Designing a minibinder for a Paenibacillaceae glycosyltransferase

A tyrosine on a helix near the end of the chain marks the site on this target, a glycosyltransferase family 2 protein from Paenibacillaceae. The binder is a 64-residue miniprotein with three helices.

Target sequence: MRLSIIMPVYNAGYYLEEAVESISNQTWNGEKEIIIVDDQSEDQSFATAQRLGDRVISVEHGGAAKARNVGLKMACGDYVLFLDADDVLSQDALDNLFTAMEDESNCVVVYGKAKDFISPELSSEQRMKLKARENGYGGVLPGCALIKKSVFDRNGYFDENLSSGETVDWMMSLKETRAVVREINQVTLRRRLHMTNTGRLKREEEMKNYAAILRKRMSKE

Starting design: GEEEEKKRNKEAAKEFVSLAIEEHKKLGEKLREKFKEAVENDPDFMDITLDDAREFLALLIFHV

Here is the predicted structure of the unmutated complex.
Amino acid sequence: MRLSIIMPVYNAGYYLEEAVESISNQTWNGEKEIIIVDDQSEDQSFATAQRLGDRVISVEHGGAAKARNVGLKMACGDYVLFLDADDVLSQDALDNLFTAMEDESNCVVVYGKAKDFISPELSSEQRMKLKARENGYGGVLPGCALIKKSVFDRNGYFDENLSSGETVDWMMSLKETRAVVREINQVTLRRRLHMTNTGRLKREEEMKNYAAILRKRMSKE
Amino acid sequence: GEEEEKKRNKEAAKEFVSLAIEEHKKLGEKLREKFKEAVENDPDFMDITLDDAREFLALLIFHV
Repeated sequence: MRLSIIMPVYNAGYYLEEAVESISNQTWNGEKEIIIVDDQSEDQSFATAQRLGDRVISVEHGGAAKARNVGLKMACGDYVLFLDADDVLSQDALDNLFTAMEDESNCVVVYGKAKDFISPELSSEQRMKLKARENGYGGVLPGCALIKKSVFDRNGYFDENLSSGETVDWMMSLKETRAVVREINQVTLRRRLHMTNTGRLKREEEMKNYAAILRKRMSKE
Repeated sequence: GEEEEKKRNKEAAKEFVSLAIEEHKKLGEKLREKFKEAVENDPDFMDITLDDAREFLALLIFHV
């Protein structure tokens, strides 16, 4: 079994090495390839990516959904996982995800849980402004999912016009098929909280995108 | 300008909450009640977070 880990990167070079180390330090012993798609970063991200990735490309700025689609088209693995450059996989993440995938032969997506952590470089004052969830939580986060690559042939790729929520949109489309999707209780992703996320959207814009996704579902019913 | 953008984005939050109330009768009952309270008691929709919205969408995907 081969896994392609696809990492969209935009002005996140500071965290990228830790994210890649979390892949290298996995207890799972299958073949992995790391594909890094630089979304035309203005900082040291591309240079850092070139030291760390197995396959690295820089593309004209187009957002995370476009970068994920580029990486997906490059992927040679039987399975894919999309890891954001500022997040970290739990050490047993791939073992837990693959065990659940193999336990049910017709399963095409397995989701683990996420857990927040406050980035250690932040000052005490900055840390007081952030609220990390105390427990692991479920969510349709890209880094929580192990996906059979072949399912993209039937379900299509991410909608590149979505500035946020593209993974939720994709999963809603998949759910409308009778594809088998599992959720496991183990934390597989540690989600970084920090003050300087370039490319983050305003609350209002993200909520608008989520409403549009819901409206799309209702119009089909 | 900026005032018009705030109004549109606020309306998007109201739309999401209204759709969530309609879509989800059994699943996510706690969140459904929170969304109903936001419509009735929170004219600026400040109590509904992005995390609340994401949790509801995850429940729809995995449990509906």

All structures and effects here come from computation, not from experiment. Each mutant is made by editing the running best binder and is compared with it. At first that is the starting design, which has no reliable placement on the target, so its contacts are unknown.

What happens with A12S and E15R in helix 1, plus R54W in helix 3?

Prediction: The mutant is expected to reduce affinity. It adds a hydroxyl, reverses a charge and introduces a large ring, but its placement is too uncertain to show which matters.

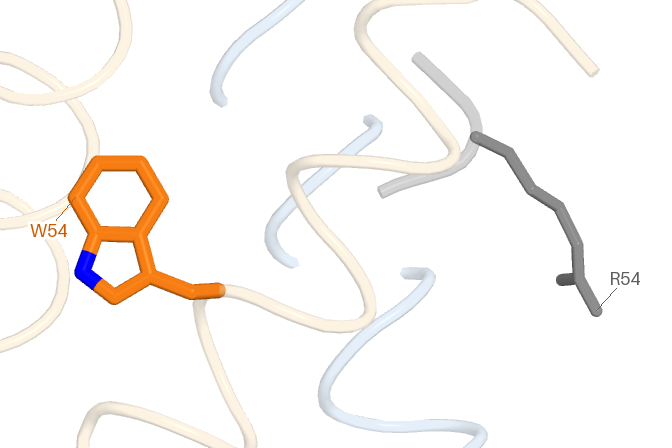
R54W, with the old binder overlaid on the new pose, the old side chain gray and the new orange; target residues, otherwise blue, are too distant to draw. Only one of the repeated predictions is pictured each time, with dashes for its possible hydrogen bonds; a bond that most other predictions lack is treated as absent in the text.

What if two small alanines grow, through A20R in helix 1 and A53L in helix 3?

Prediction: Binding is predicted to weaken. There are no dependable contacts to explain why.

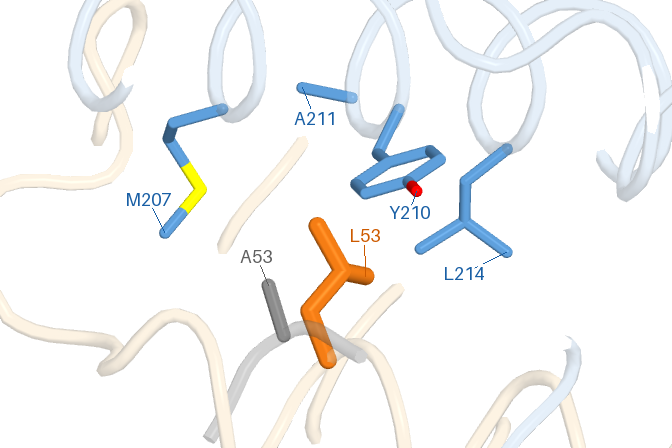
A53L with target M207, Y210, A211 and L214.

How does the binder fare with L19W in helix 1 and A53F and I61L in helix 3?

Prediction: These edits are predicted to be damaging. Two extra aromatic rings leave the binding position unresolved.

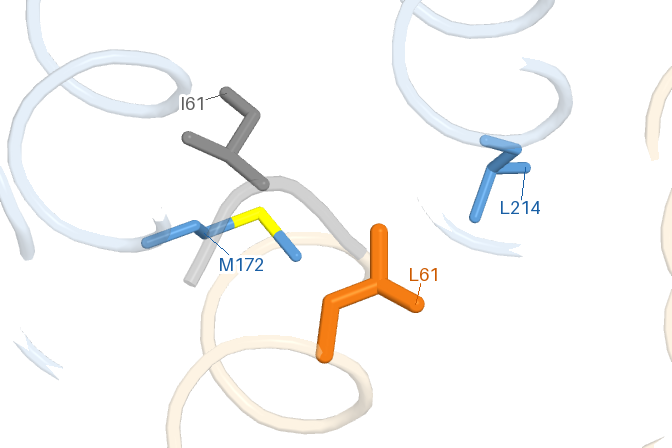
I61L with target M172 and L214, the old binder overlaid on the new pose.

What comes of D51F and L57H, which swap an acid for a nonpolar ring and a leucine for a polar ring in helix 3?

Prediction: The pair is expected to reduce affinity. Without a settled pose, the cause stays open.

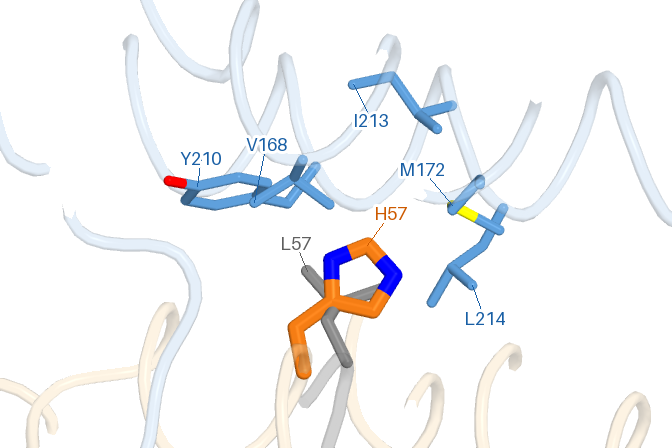
L57H with target V168, M172, Y210, I213 and L214.

What if A53V, L57A and F62L redistribute nonpolar bulk along helix 3?

Prediction: Weaker binding is predicted. One side chain grows and two shrink, and the placement remains doubtful.

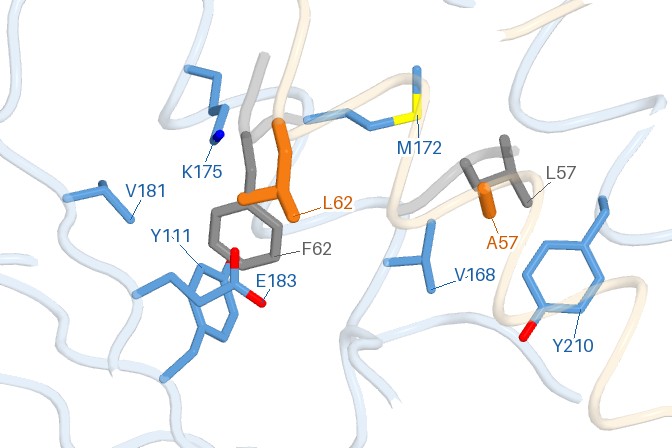
F62L and L57A with target residues including Y111, M172, V181 and Y210.

What follows from L19F in helix 1 with the charge changes D51R and R54H in helix 3?

Prediction: The combination is predicted to be damaging, and it yields no trustworthy interface to interpret.

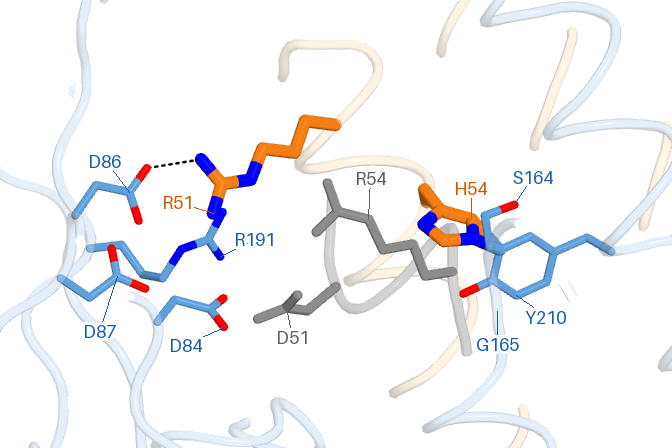
D51R and R54H with target residues including D84, D86, R191 and Y210, the old binder overlaid.

What if acids replace two phenylalanines, through F16D in helix 1 and F45E in helix 3?

Prediction: Affinity is expected to fall. Losing nonpolar surface could affect folding or binding, but the uncertain structure cannot confirm either.

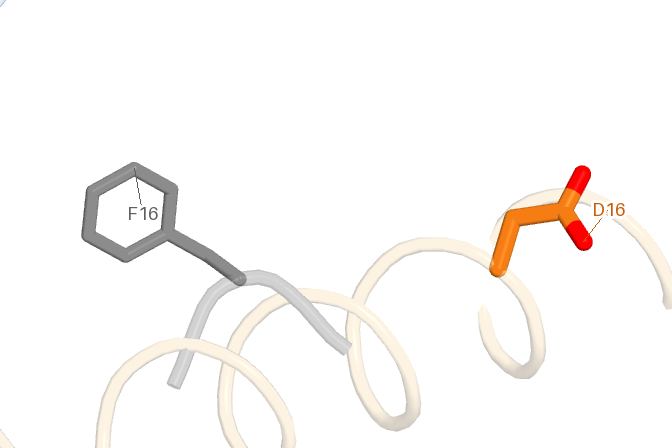
F16D, with the old binder overlaid and no target residue near enough to draw.

How do K10R, L19K and A20S, which make helix 1 more polar, affect the design?

Prediction: They are predicted to weaken binding. No clear pose emerges to explain this, and the starting design remains the running best.

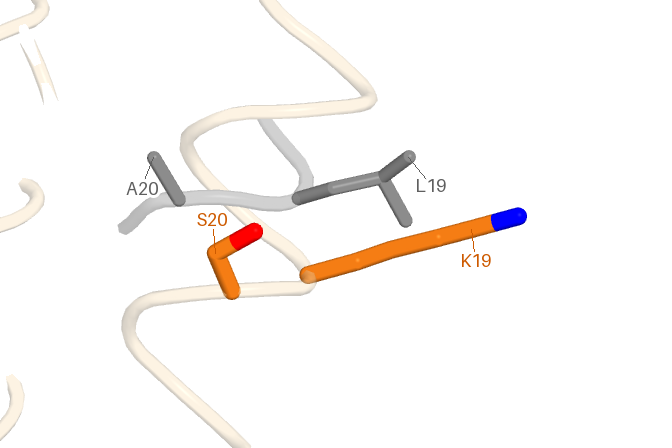
L19K and A20S, with the old binder overlaid and no target residue in range.

What is the effect of E23Y in helix 1 with M46I and L57F in helix 3?

Prediction: This mutant is expected to enhance affinity greatly and becomes the running best, carrying all three edits forward. The binder now has a defined position. Its F57 nestles among target V168, M172, Y210, I213 and L214, its Y23 lies against M172, L214 and M218, and its I46 meets R203. The two rings plausibly cover one continuous nonpolar patch, though no edit can be credited alone.

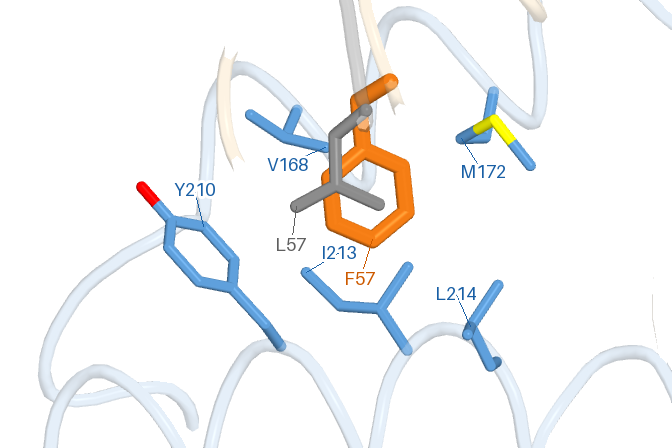
L57F with target V168, M172, Y210, I213 and L214.

What if Y23E and F57L remove those rings from the patch, while V64A alters the terminal residue, whose backbone hydrogen-bonds to target K175?

Prediction: A large loss of affinity is expected. Binder E23 forms a salt bridge with target R217 but leaves M172 and L214. Binder L57 no longer reaches target M172 or I213, and A64 has no lasting contact. The new charge pair seems a poor substitute for nonpolar coverage.

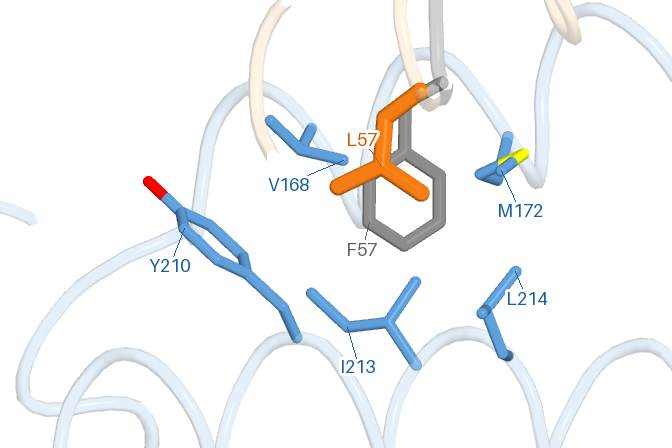
F57L with target V168, M172, Y210, I213 and L214.

Binder L50 rests on target R203, E206, M207 and Y210, and binder I61 on V140, M171 and M172. What do L50I and I61M do in helix 3?

Prediction: They are predicted to weaken binding. Both positions keep their partners, and M61 adds target V168 and a backbone hydrogen bond to K175. Binder D44 loses its salt bridge to target K131, but the contacts do not clearly explain the result.

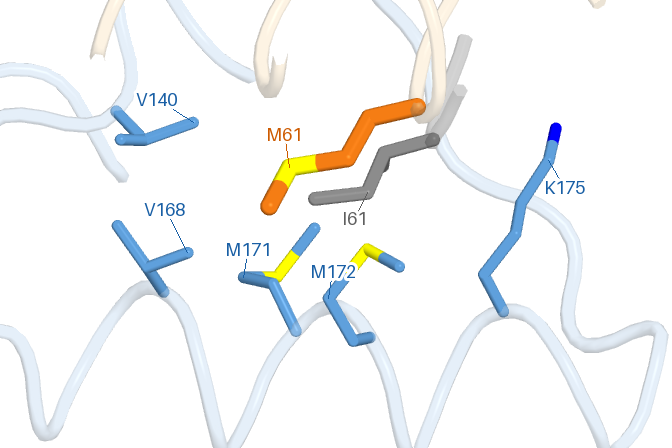
I61M with target V140, V168, M171, M172 and K175.

Binder N9, in helix 1, hydrogen-bonds to the backbone of target E204, loop residue D42 has no regular partner, and I46 touches target R203. What about N9F, D42Y and I46M?

Prediction: The set is predicted to be very damaging. Binder F9 settles against target R203 and M207, while Y42 and M46 make no stable contact. Binder D44 also loses its salt bridge to target K131, and R54 its hydrogen bond to target Y210. Flexible methionine may hold position 46 against the target less well than branched isoleucine.

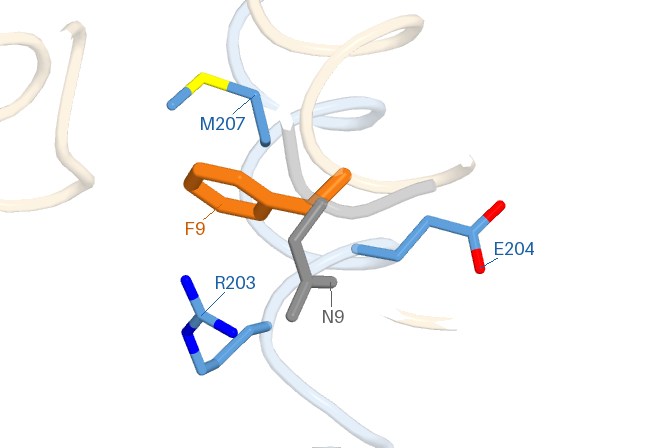
N9F with target R203, E204 and M207.

What if N9F, again replacing the hydrogen bond to target E204, is paired with A38V at a helix 2 position with no steady target contact?

Prediction: This pair is predicted to be advantageous, and both edits join the running best. Binder F9 lies on target R203 and M207, and binder A13 also reaches M207, although L50's packing and R54's hydrogen bond with target Y210 disappear. Covering the methionine probably helps, but V38 could contribute indirectly. The previous loss now seems more likely to involve D42Y or I46M.

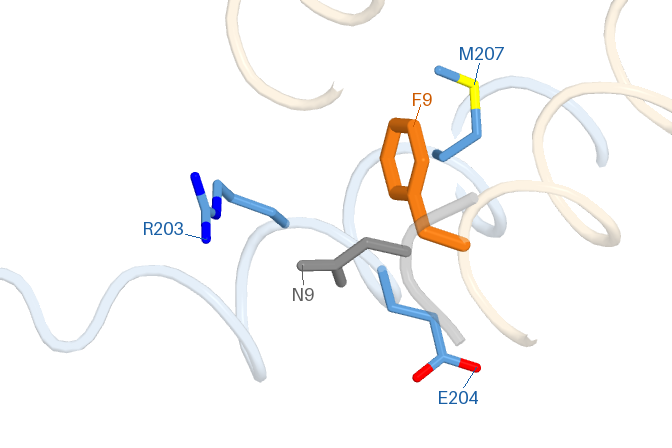
N9F beside target R203, E204 and M207.

In helix 3, I46 touches target R203 and F56 touches target L214. How do I46V and F56M fare?

Prediction: Binding is predicted to weaken sharply. Neither new side chain keeps its contact, and binder D47 loses its salt bridge to target R203. Valine, like methionine, may fit position 46 poorly, though the missing ring at 56 could matter as much.

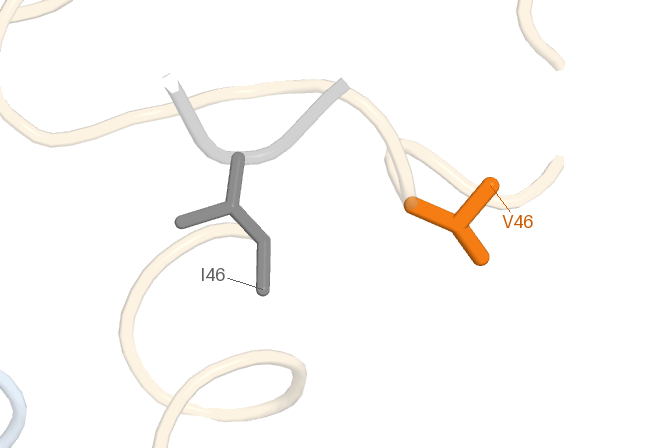
I46V, with the old binder overlaid and no target residue close enough to show.

Early in helix 1, E2 forms a salt bridge with target R200, which E5 only grazes. What do E2W and E5Y change?

Prediction: They are predicted to be tolerated, with about the same affinity, and are not kept. Both rings lean on target R200, and Y5 hydrogen-bonds to its backbone. These contacts may simply offset the lost salt bridge.

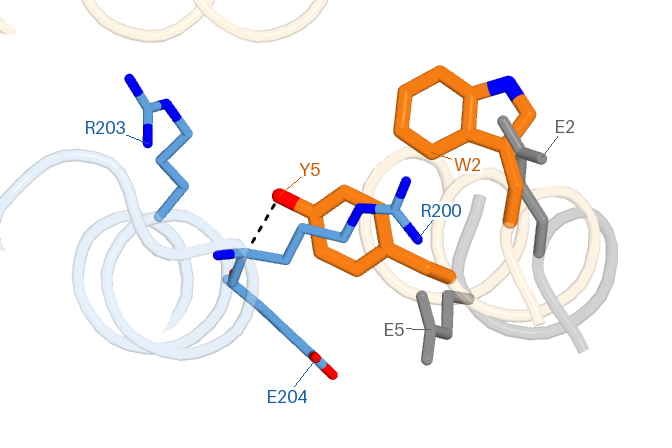
E2W and E5Y with target R200, R203 and E204.

In helix 1, K6 has no steady partner and F16 covers target M207, Y210, A211 and L214, while F57 of helix 3 occupies the nonpolar patch. What results from K6Q, F16I and F57M?

Prediction: The mutant is expected to reduce affinity severely, and the binder can no longer be placed reliably. The two rings probably anchor it in a way that these other nonpolar side chains cannot, although their effects are not separated.

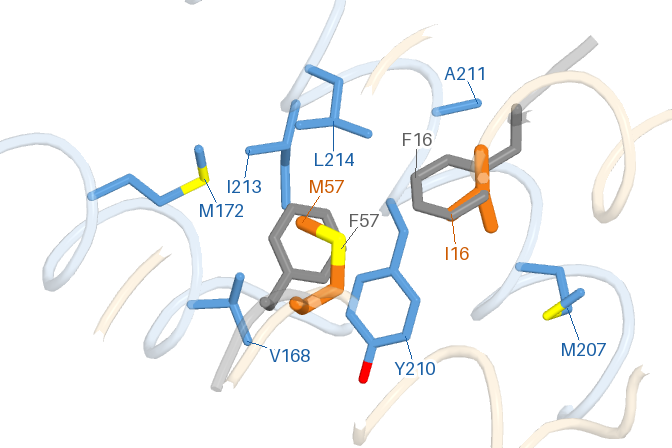
F57M and F16I with target residues including M172, M207, Y210 and L214.

What about F56Y and L60D in helix 3, where F56 contacts target L214 and L60 contacts target M172?

Prediction: Much weaker binding is predicted. Binder Y56 stays on target L214, but D60 leaves M172 for a salt bridge and backbone hydrogen bond with target K175. Binder I46 and D47 also lose target R203. Placing a charge beside the nonpolar patch is a likely cost.

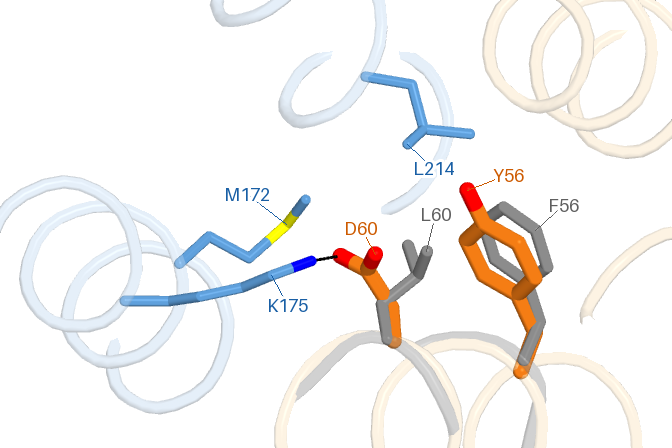
L60D and F56Y with target M172, K175 and L214.

Binder F57 sits in that patch, and I61 lies against target V140, M171 and M172. What if F57D and I61R give both a charge?

Prediction: The edits are predicted to be highly damaging. The binder shifts, and its A12 and A13 lose target M207. Both new residues hydrogen-bond to target Y210, and R61 also bonds to the backbone of target V140, but D57 approaches the like-charged target E206. The hydrogen bonds apparently cannot repay the repulsion and lost packing.

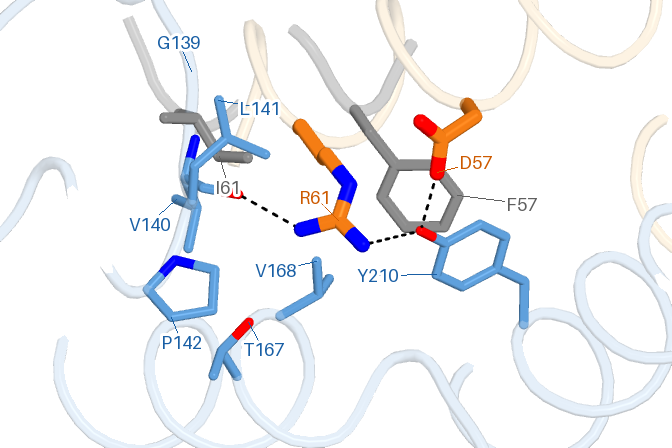
I61R and F57D with target residues including G139, V140, V168 and Y210.

The best design overall carries N9F, E23Y, A38V, M46I and L57F. It has a confidently modelled interface and is predicted to bind far better than the start.

Final sequence: GEEEEKKRFKEAAKEFVSLAIEYHKKLGEKLREKFKEVVENDPDFIDITLDDAREFFALLIFHV

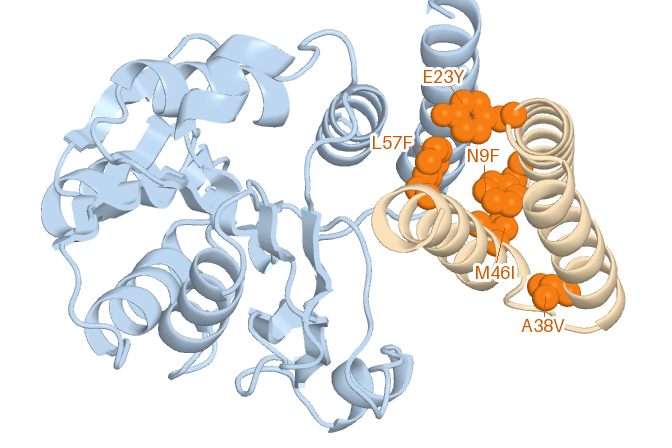
The final complex, with the target pale blue, the binder pale orange and side chains that differ from the start as orange spheres.

The predictions favor a binder whose helices 1 and 3 cover the nonpolar surface around target M172, M207, Y210 and L214. Binder F16, Y23 and F57 supply large rings at its center, supported by nonpolar F56, L60 and I61. Near target R203, phenylalanine at binder position 9 and isoleucine at 46 appear suitable. Salt bridges line the rim, including binder D44 with target K131 and binder D47 with target R203.

Because the edits come in groups, these preferences are inferences. They argue against charges at binder positions 57, 60 and 61, against removing the central rings, and against assuming that a similar side chain or an added hydrogen bond will preserve the fit.